Student: The target is a MarR family DNA-binding transcriptional regulator from Deinococcaceae: MDTPTLLERIRADWQRTEPALDPSPMLTFITLQRAAGVLGDAVEATALPVGLNHSSRDVLFTLHRSAGPDGLPASELANLLAVSPASVTGRVDRLEARGWVTRTLDPEDRRSWRIALTDAGRALVREHLPTHLAHERALLAVLNEAEVRQLETLLLRLIRGAEG

The starting design is a 64-residue minibinder: MDKEFYVNEFLYFHPSAKSQFKESGGKYFELIKDNFIDFLWNNYDLSDEEVDELADYFYEYLSR

Predicted complex (target, then binder):
């Protein structure tokens, strides 16, 4: 069932069950969640053939963007990704097995690890990044530039209000 | 533990994951499974044993 059909069904069911209530705020949040899921999966689809999923891509892009030549502490990587330490450990284990990252003991704190891109990992990011951005641009192309800017503005306004 | 609950929670946030699995003939299963495991570690306080059990179940579920 496509999303517009689903939303029409949900609205109709609420109108029947609770006719005095306006379900519009609920439908808005359902739409937001569906957009995040559907578009997120669409972004991932071009990465799967090159052996990347969103969790591995996020680590590689974060290291490429934010790390110096010595990498990042694992704790800083977890903070930048907004994920749990177990998730970071699991992601790094898998990426190290593929030869895209390394981990070394931090020379300033031998009880912590630093995570860095290998030459192969850096090359993969540089090779894939143009394809990734072109695909994201294509997904956004149903909106014009002003609509994209307005969408970003409205989402940030909602997020700021909830984070307070 | 209710294994189907965890898979359905993941698929709520990743509505195309099952079709990506089936249309590829299972080619991308390991990558989709890694995302599922990552989802579990970020959203629930599960043991390594429970996560492994759910990961094995995930394949059975997607293959139905």
């Amino acid at each position: 069932m496509d999303t517009p059909t689903l939303l029409e069904r949900i609205r109709a069911d609420w109108q029947r069950t609770e006719p005095a209530l306006d379900p519009s705020p609920m439908l808005t949040f359902i739409t937001l969640q569906r957009a995040a899921g559907v578009l997120g999966d669409a972004v991932e689809a071009t990465a799967l053939p090159v052996g990347l999923n969103h969790s591995s891509r996020d680590v590689l892009f974060t290291l490429h963007r934010s790390a110096g030549p010595d990498g990042l502490p694992a704790s800083e990587l977890a903070n930048l990704l907004a994920v749990s330490p177990a998730s970071v450990t699991g992601r790094v284990d898998r990426l190290e097995a593929r030869g895209w990252v390394t981990r070394t003991l931090d020379p300033e704190d031998r009880r912590s690890w630093r995570i860095a891109l290998t030459d192969a990992g850096r090359a993969l990011v540089r090779e894939h990044l143009p394809t990734h951005l072109a695909h994201e641009r294509a997904l956004l192309a149903v909106l014009n530039e002003a609509e994209v800017r307005q969408l970003e503005t409205l989402l940030l306004r909602l997020i700021r209000g909830a984070e307070g | 533990m209710d294994k189907e609950f965890y898979v359905n929670e993941f698929l709520y946030f990743h509505p195309s994951a099952k079709s990506q699995f089936k249309e590829s003939g299972g080619k991308y299963f390991e990558l989709i499974k890694d995302n599922f495991i990552d989802f579990l570690w970020n959203n629930y306080d599960l043991s390594d044993e429970e996560v492994d059990e759910l990961a094995d179940y995930f394949y059975e579920y997607l293959s139905r």

Where do they meet?

Tutor: The binder's first two helices lie along the target from Gln33 to Leu48. Its third helix covers target Leu48 to His54 and a patch including Ser84, Ser87, Arg91 and Arg94. All structures and outcomes here are computed, not measured.

Student: Call the best design so far the template. What does p.Asp34Glu + p.Asn35Asp do in the first round?

Tutor: It is predicted to stabilize the complex greatly and becomes the template. In binder helix 3, the longer Glu34 keeps the salt bridge to target Arg94 and adds a hydrogen bond to Asn53. Binder Asn35 hydrogen-bonds to target Glu44 and His54, whereas Asp35 engages Ser55 and the backbone of His54 and Ser55. A carboxylate plausibly suits the exposed amides where that target helix begins, though neither mutation is tested alone.

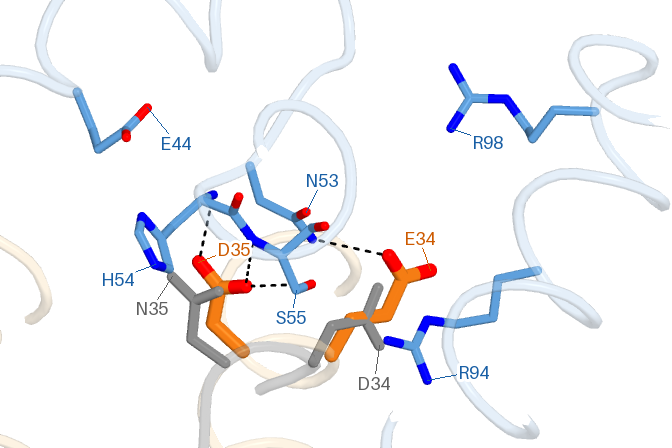
Mutations p.Asp34Glu + p.Asn35Asp, with old side chains gray, new ones orange and target residues, including Asn53, His54, Ser55 and Arg94, blue. Only one of the repeated predictions is pictured each time, with dashes for its possible hydrogen bonds; the text goes by what most predictions agree on, which may be fewer bonds.

Student: What about p.Pro15Gln + p.Leu31Gln?

Tutor: That is predicted to destabilize the complex severely, so the template stays. In binder helix 2, Pro15 rests against target Asp41, which Gln15 only grazes. Binder Gln31 adds hydrogen bonds to the backbone of target Leu48 and Leu52, but these may not repay the loss of leucine's nonpolar surface.

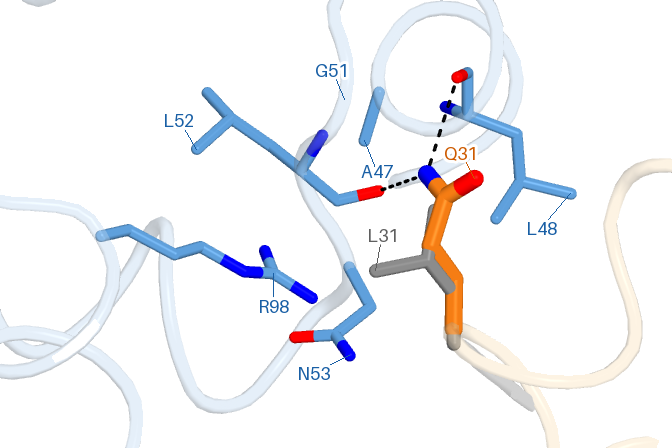
Mutation p.Leu31Gln beside target Leu48, Gly51, Leu52 and Asn53.

Student: And p.His14Asn + p.Tyr28Met + p.Asn42Thr?

Tutor: Strong destabilization is predicted, and the set is dropped. It replaces the binder ring lying on target Leu48 and Pro49, the amide bonding to Ser84 and Ser87, and a loop histidine near Asp41. The variant has no reliable placement, so its contacts are unknown.

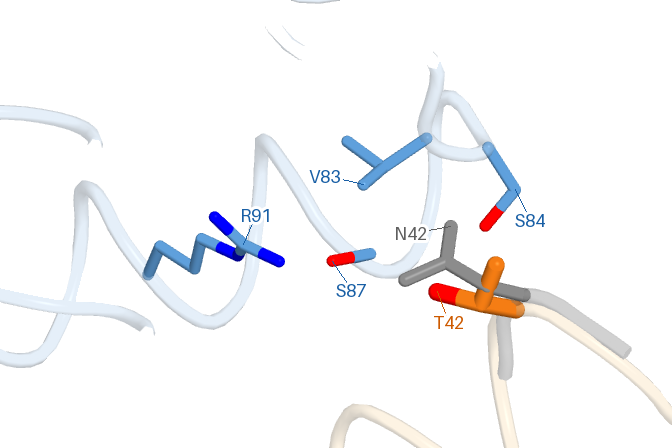
Mutation p.Asn42Thr near target Val83, Ser84 and Ser87.

Student: How does p.Leu31Ile + p.Asp38Tyr fare?

Tutor: It is predicted to destabilize the complex greatly, leaving the binding mode uncertain. Binder Asp38 pairs with target Arg91 and hydrogen-bonds to Ser87, and tyrosine lacks its charge. Isoleucine's branching may also fit less well against target Leu48 and Gly51.

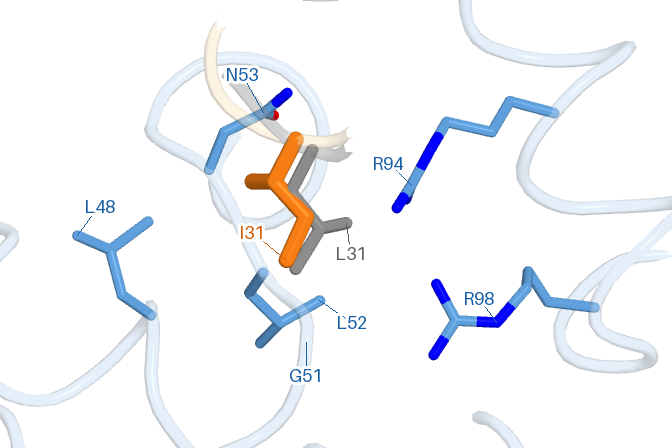
Mutation p.Leu31Ile with target Leu48, Gly51 and Asn53.

Student: What follows from p.Ser16Tyr + p.Glu34Asp?

Tutor: The pair is predicted to destabilize the complex and is not kept. Binder Tyr16 trades serine's side-chain hydrogen bond to target Asp41 for packing against Val38 and Asp41. The shorter binder Asp34 still pairs with target Arg94 but loses Asn53. Either change could be responsible.

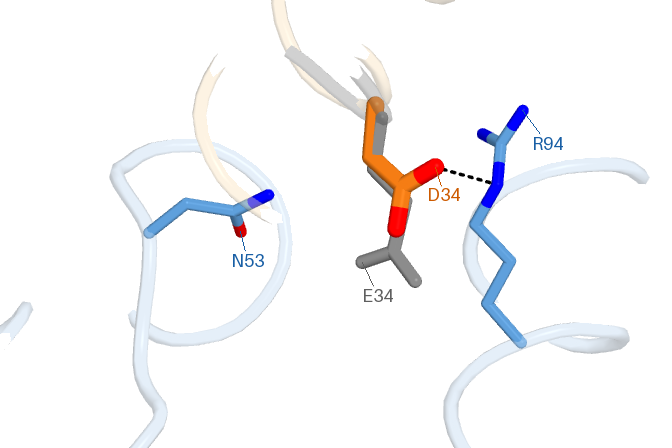
Mutation p.Glu34Asp beside target Asn53 and Arg94.

Student: And p.His14Lys + p.Asn42Thr?

Tutor: This too is predicted to destabilize the complex. Binder Lys14 lies closer against target Asp41 than histidine does. Binder Thr42 still touches target Val83 but gives up the hydrogen bonds to Ser84 and Ser87, which suggests that asparagine's reach matters.

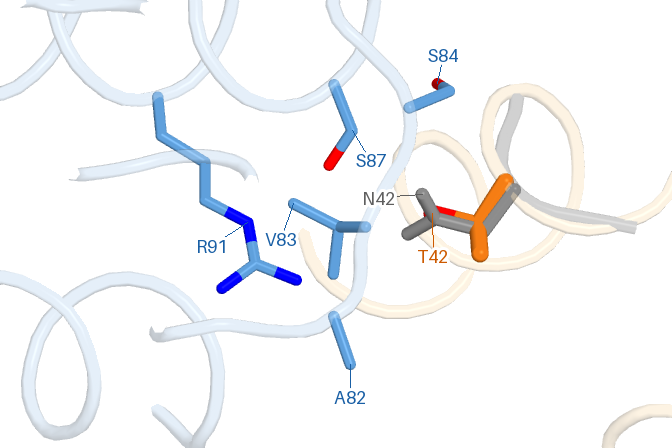
Mutation p.Asn42Thr with target Val83, Ser84, Ser87 and Arg91.

Student: What does the round with p.Phe13Leu + p.Tyr28Lys show?

Tutor: A large predicted destabilization. Binder position 13 makes only glancing contact either way. Binder Lys28 still meets target Leu48 and hydrogen-bonds to its backbone, but loses Pro49. A broad ring probably covers this nonpolar patch better than a flexible, charged chain.

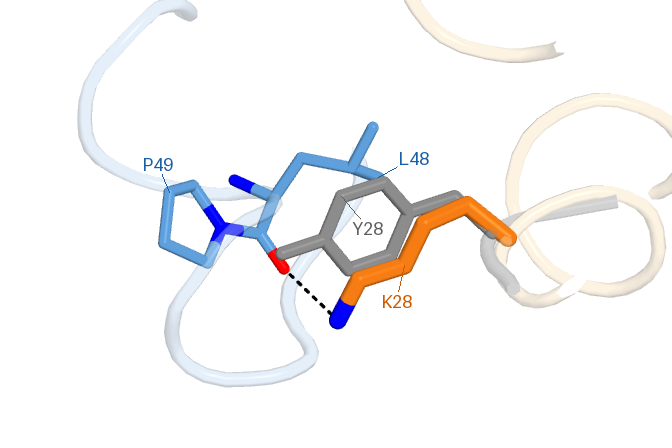
Mutation p.Tyr28Lys beside target Leu48 and Pro49.

Student: How about p.Leu31Ile + p.Asp35Trp + p.Asp38Pro?

Tutor: Together they are predicted to destabilize the complex severely, and no trustworthy arrangement emerges. The binder loses the carboxylates facing target Ser55 and Arg91. Tryptophan may also crowd the site, and proline may distort binder helix 3.

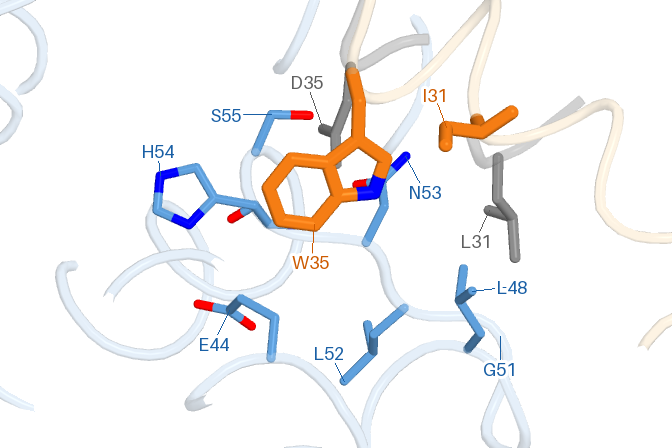
Mutations p.Leu31Ile + p.Asp35Trp, laid onto the template's pose, near target Leu48, Asn53, His54 and Ser55.

Student: And p.Tyr12Pro + p.Asp38Glu?

Tutor: The complex is predicted to be much less stable. In binder helix 1, Tyr12 lies against target Gln33 and Arg34, while Pro12 merely brushes Gly37. Binder Glu38 bridges to both target Arg91 and Arg94, yet nearby binder Trp41 loses its hold on target Ser84 and Ala86. An added salt bridge does not guarantee a net gain.

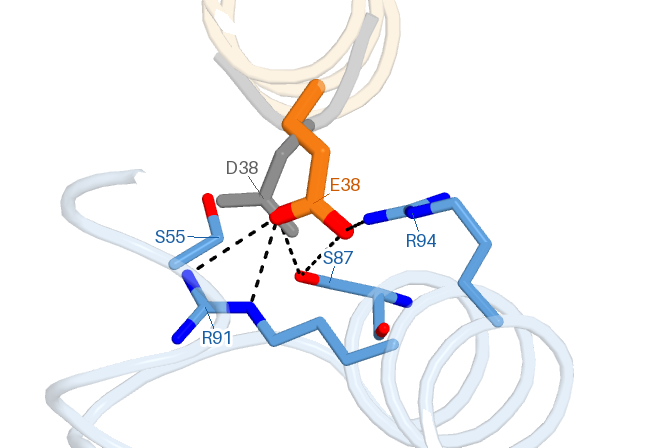
Mutation p.Asp38Glu among target Ser55, Ser87, Arg91 and Arg94.

Student: What happens with p.Glu34Asn + p.Asp38Lys?

Tutor: They are predicted to destabilize the complex sharply. The new contacts cannot be assigned, but both binder acids that pair with target Arg91 and Arg94 are gone, and those arginines would likely repel lysine.

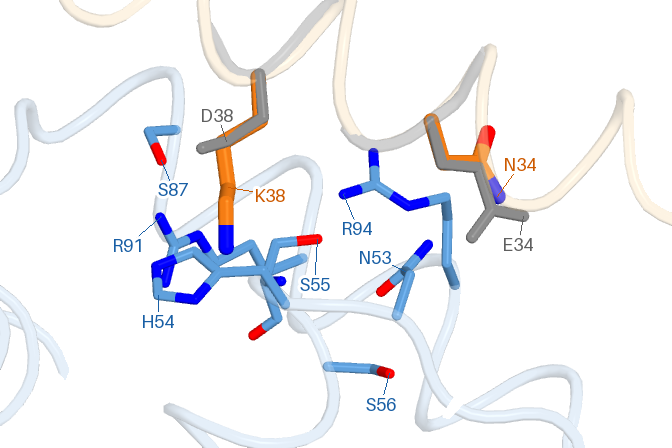
Mutations p.Glu34Asn + p.Asp38Lys, laid onto the template's pose, near target Asn53, Arg91 and Arg94.

Student: And with p.Asp35Asn + p.Asp38Ser?

Tutor: Again a large destabilization is predicted, without a dependable structure. Both binder positions stay polar but lose their charge, suggesting that polarity alone is not enough opposite target Ser55 and Arg91.

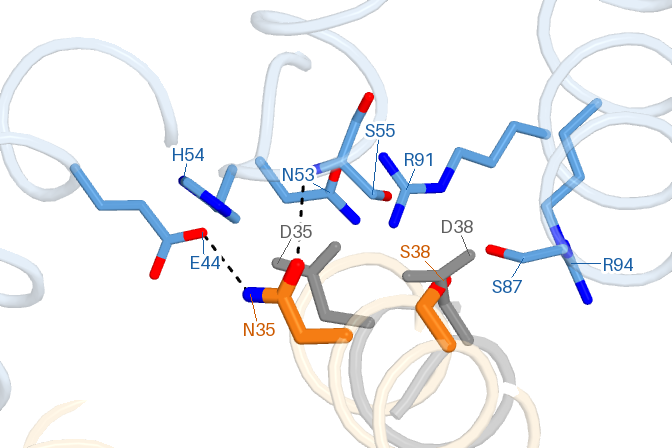
Mutations p.Asp35Asn + p.Asp38Ser near target His54, Ser55, Ser87 and Arg91.

Student: What of p.Tyr28Glu + p.Glu34Asp?

Tutor: This pair is predicted to destabilize the complex greatly. Binder Glu28 keeps target Leu48 but loses Pro49, as lysine does, and binder Asp34 again falls short of target Asn53. Both losses may contribute.

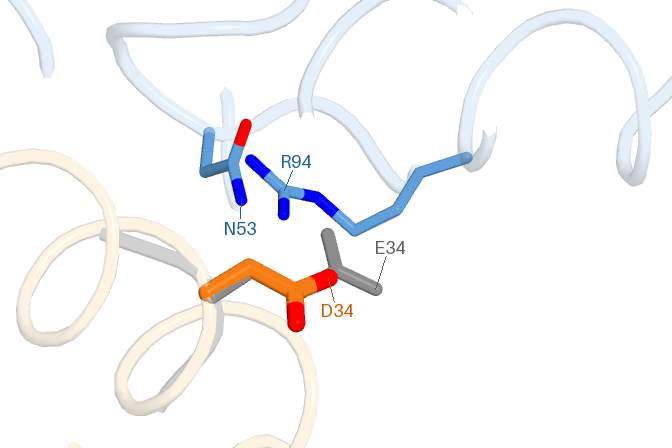
Mutation p.Glu34Asp with target Asn53 and Arg94.

Student: How does p.Glu34Gly + p.Asp38Lys + p.Asn42Glu turn out?

Tutor: It is predicted to destabilize the complex heavily, so the first round's template still stands. The binder cannot be placed with confidence. It lacks the side chains that engage target Arg94, Arg91 and Ser84, and glycine may loosen its helix.

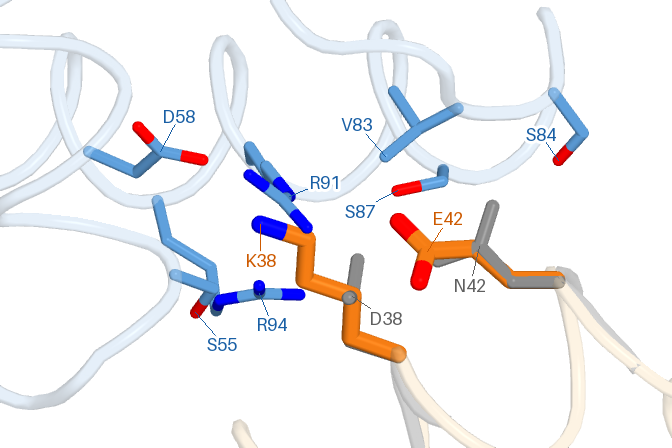
Mutations p.Asp38Lys + p.Asn42Glu, laid onto the template's pose, near target Ser84, Ser87 and Arg91.

Student: And p.Ser16Leu + p.Trp41Ser?

Tutor: These are predicted to stabilize the complex, and both join the template. Binder Leu16 loses serine's side-chain hydrogen bond to target Asp41 but keeps the backbone one and nestles against Val38, Asp41 and Ala42. Binder His14 also gains a hydrogen bond to that aspartate. Binder Ser41 preserves the contacts with target Ser84 and Ala86 and adds Ser87, so tryptophan's bulk seems dispensable.

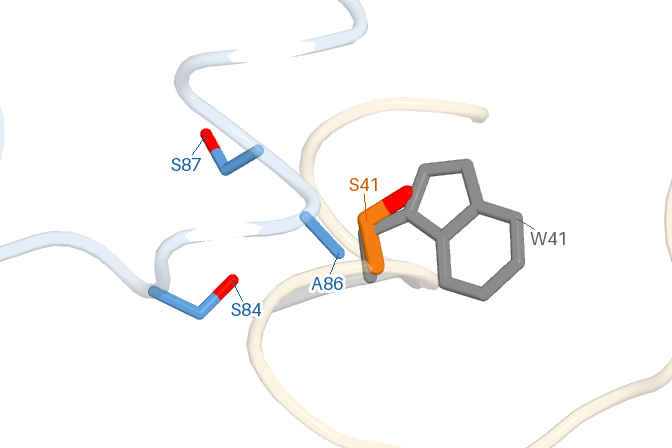
Mutation p.Trp41Ser beside target Ser84, Ala86 and Ser87.

Student: What about p.Phe13His + p.Ala17His + p.Gln20Trp?

Tutor: The trio is predicted to stabilize the complex further and is carried forward. In binder helix 2, His17 forms a hydrogen bond to target Asp41 that alanine's side chain cannot. Binder Trp20 exchanges glutamine's bond to the target backbone for packing across Asp41, Ala45 and Leu48. Binder His13 remains peripheral, so the other two are likelier contributors, though none is isolated.

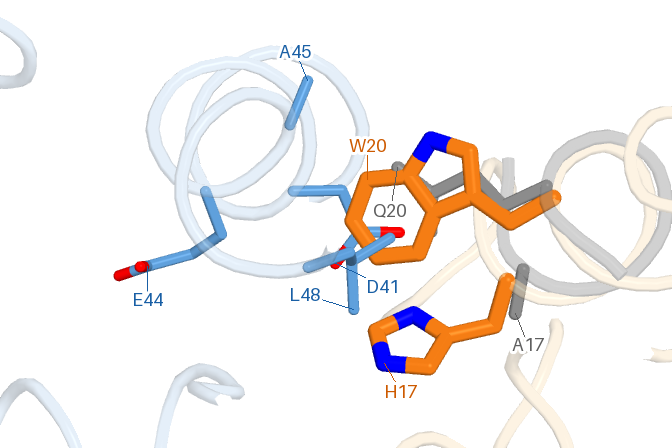
Mutations p.Ala17His + p.Gln20Trp alongside target Asp41, Ala45 and Leu48.

Student: And p.His17Lys + p.Asp35Ser?

Tutor: They are predicted to destabilize the complex greatly and are discarded. No credible binding geometry results. Lysine could in principle pair with target Asp41, but it displaces a hydrogen-bonding histidine, and serine probably cannot reproduce aspartate's grip on target His54 and Ser55.

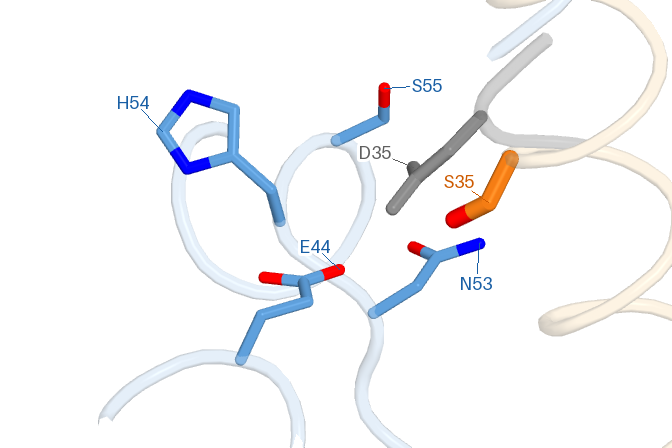
Mutation p.Asp35Ser near target Asn53, His54 and Ser55.

Student: Which design is best overall?

Tutor: The one carrying p.Phe13His + p.Ser16Leu + p.Ala17His + p.Gln20Trp + p.Asp34Glu + p.Asn35Asp + p.Trp41Ser. Its interface is modelled confidently, and its complex is predicted to be far more stable than the starting one. Its sequence is: MDKEFYVNEFLYHHPLHKSWFKESGGKYFELIKEDFIDFLSNNYDLSDEEVDELADYFYEYLSR

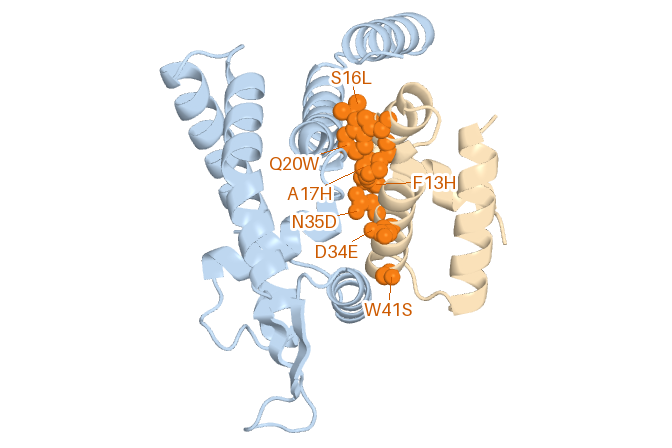
The whole final complex, with the target pale blue, the binder pale orange and side chains that differ from the start as orange spheres.

Student: So what does this target want from a binder?

Tutor: Since mutations come in groups, individual preferences are inferences. The predictions favor an acidic face on binder helix 3: Glu34 for target Asn53 and Arg94, Asp35 for the backbone of His54 and Ser55, and Asp38 for Ser87 and Arg91. Alongside, binder Asn42 offers an amide to target Ser84 and Ser87.

They also favor nonpolar cover of target Leu48 and its neighbours by binder Trp20, Tyr28 and Leu31, with binder Leu16 and the hydrogen-bonding His14 and His17 around target Asp41. Binder position 41 can be small. They disfavor neutralizing or reversing the acids, shortening the side chains at 34 or 42, putting charge at 28, and introducing proline into the contacting helices.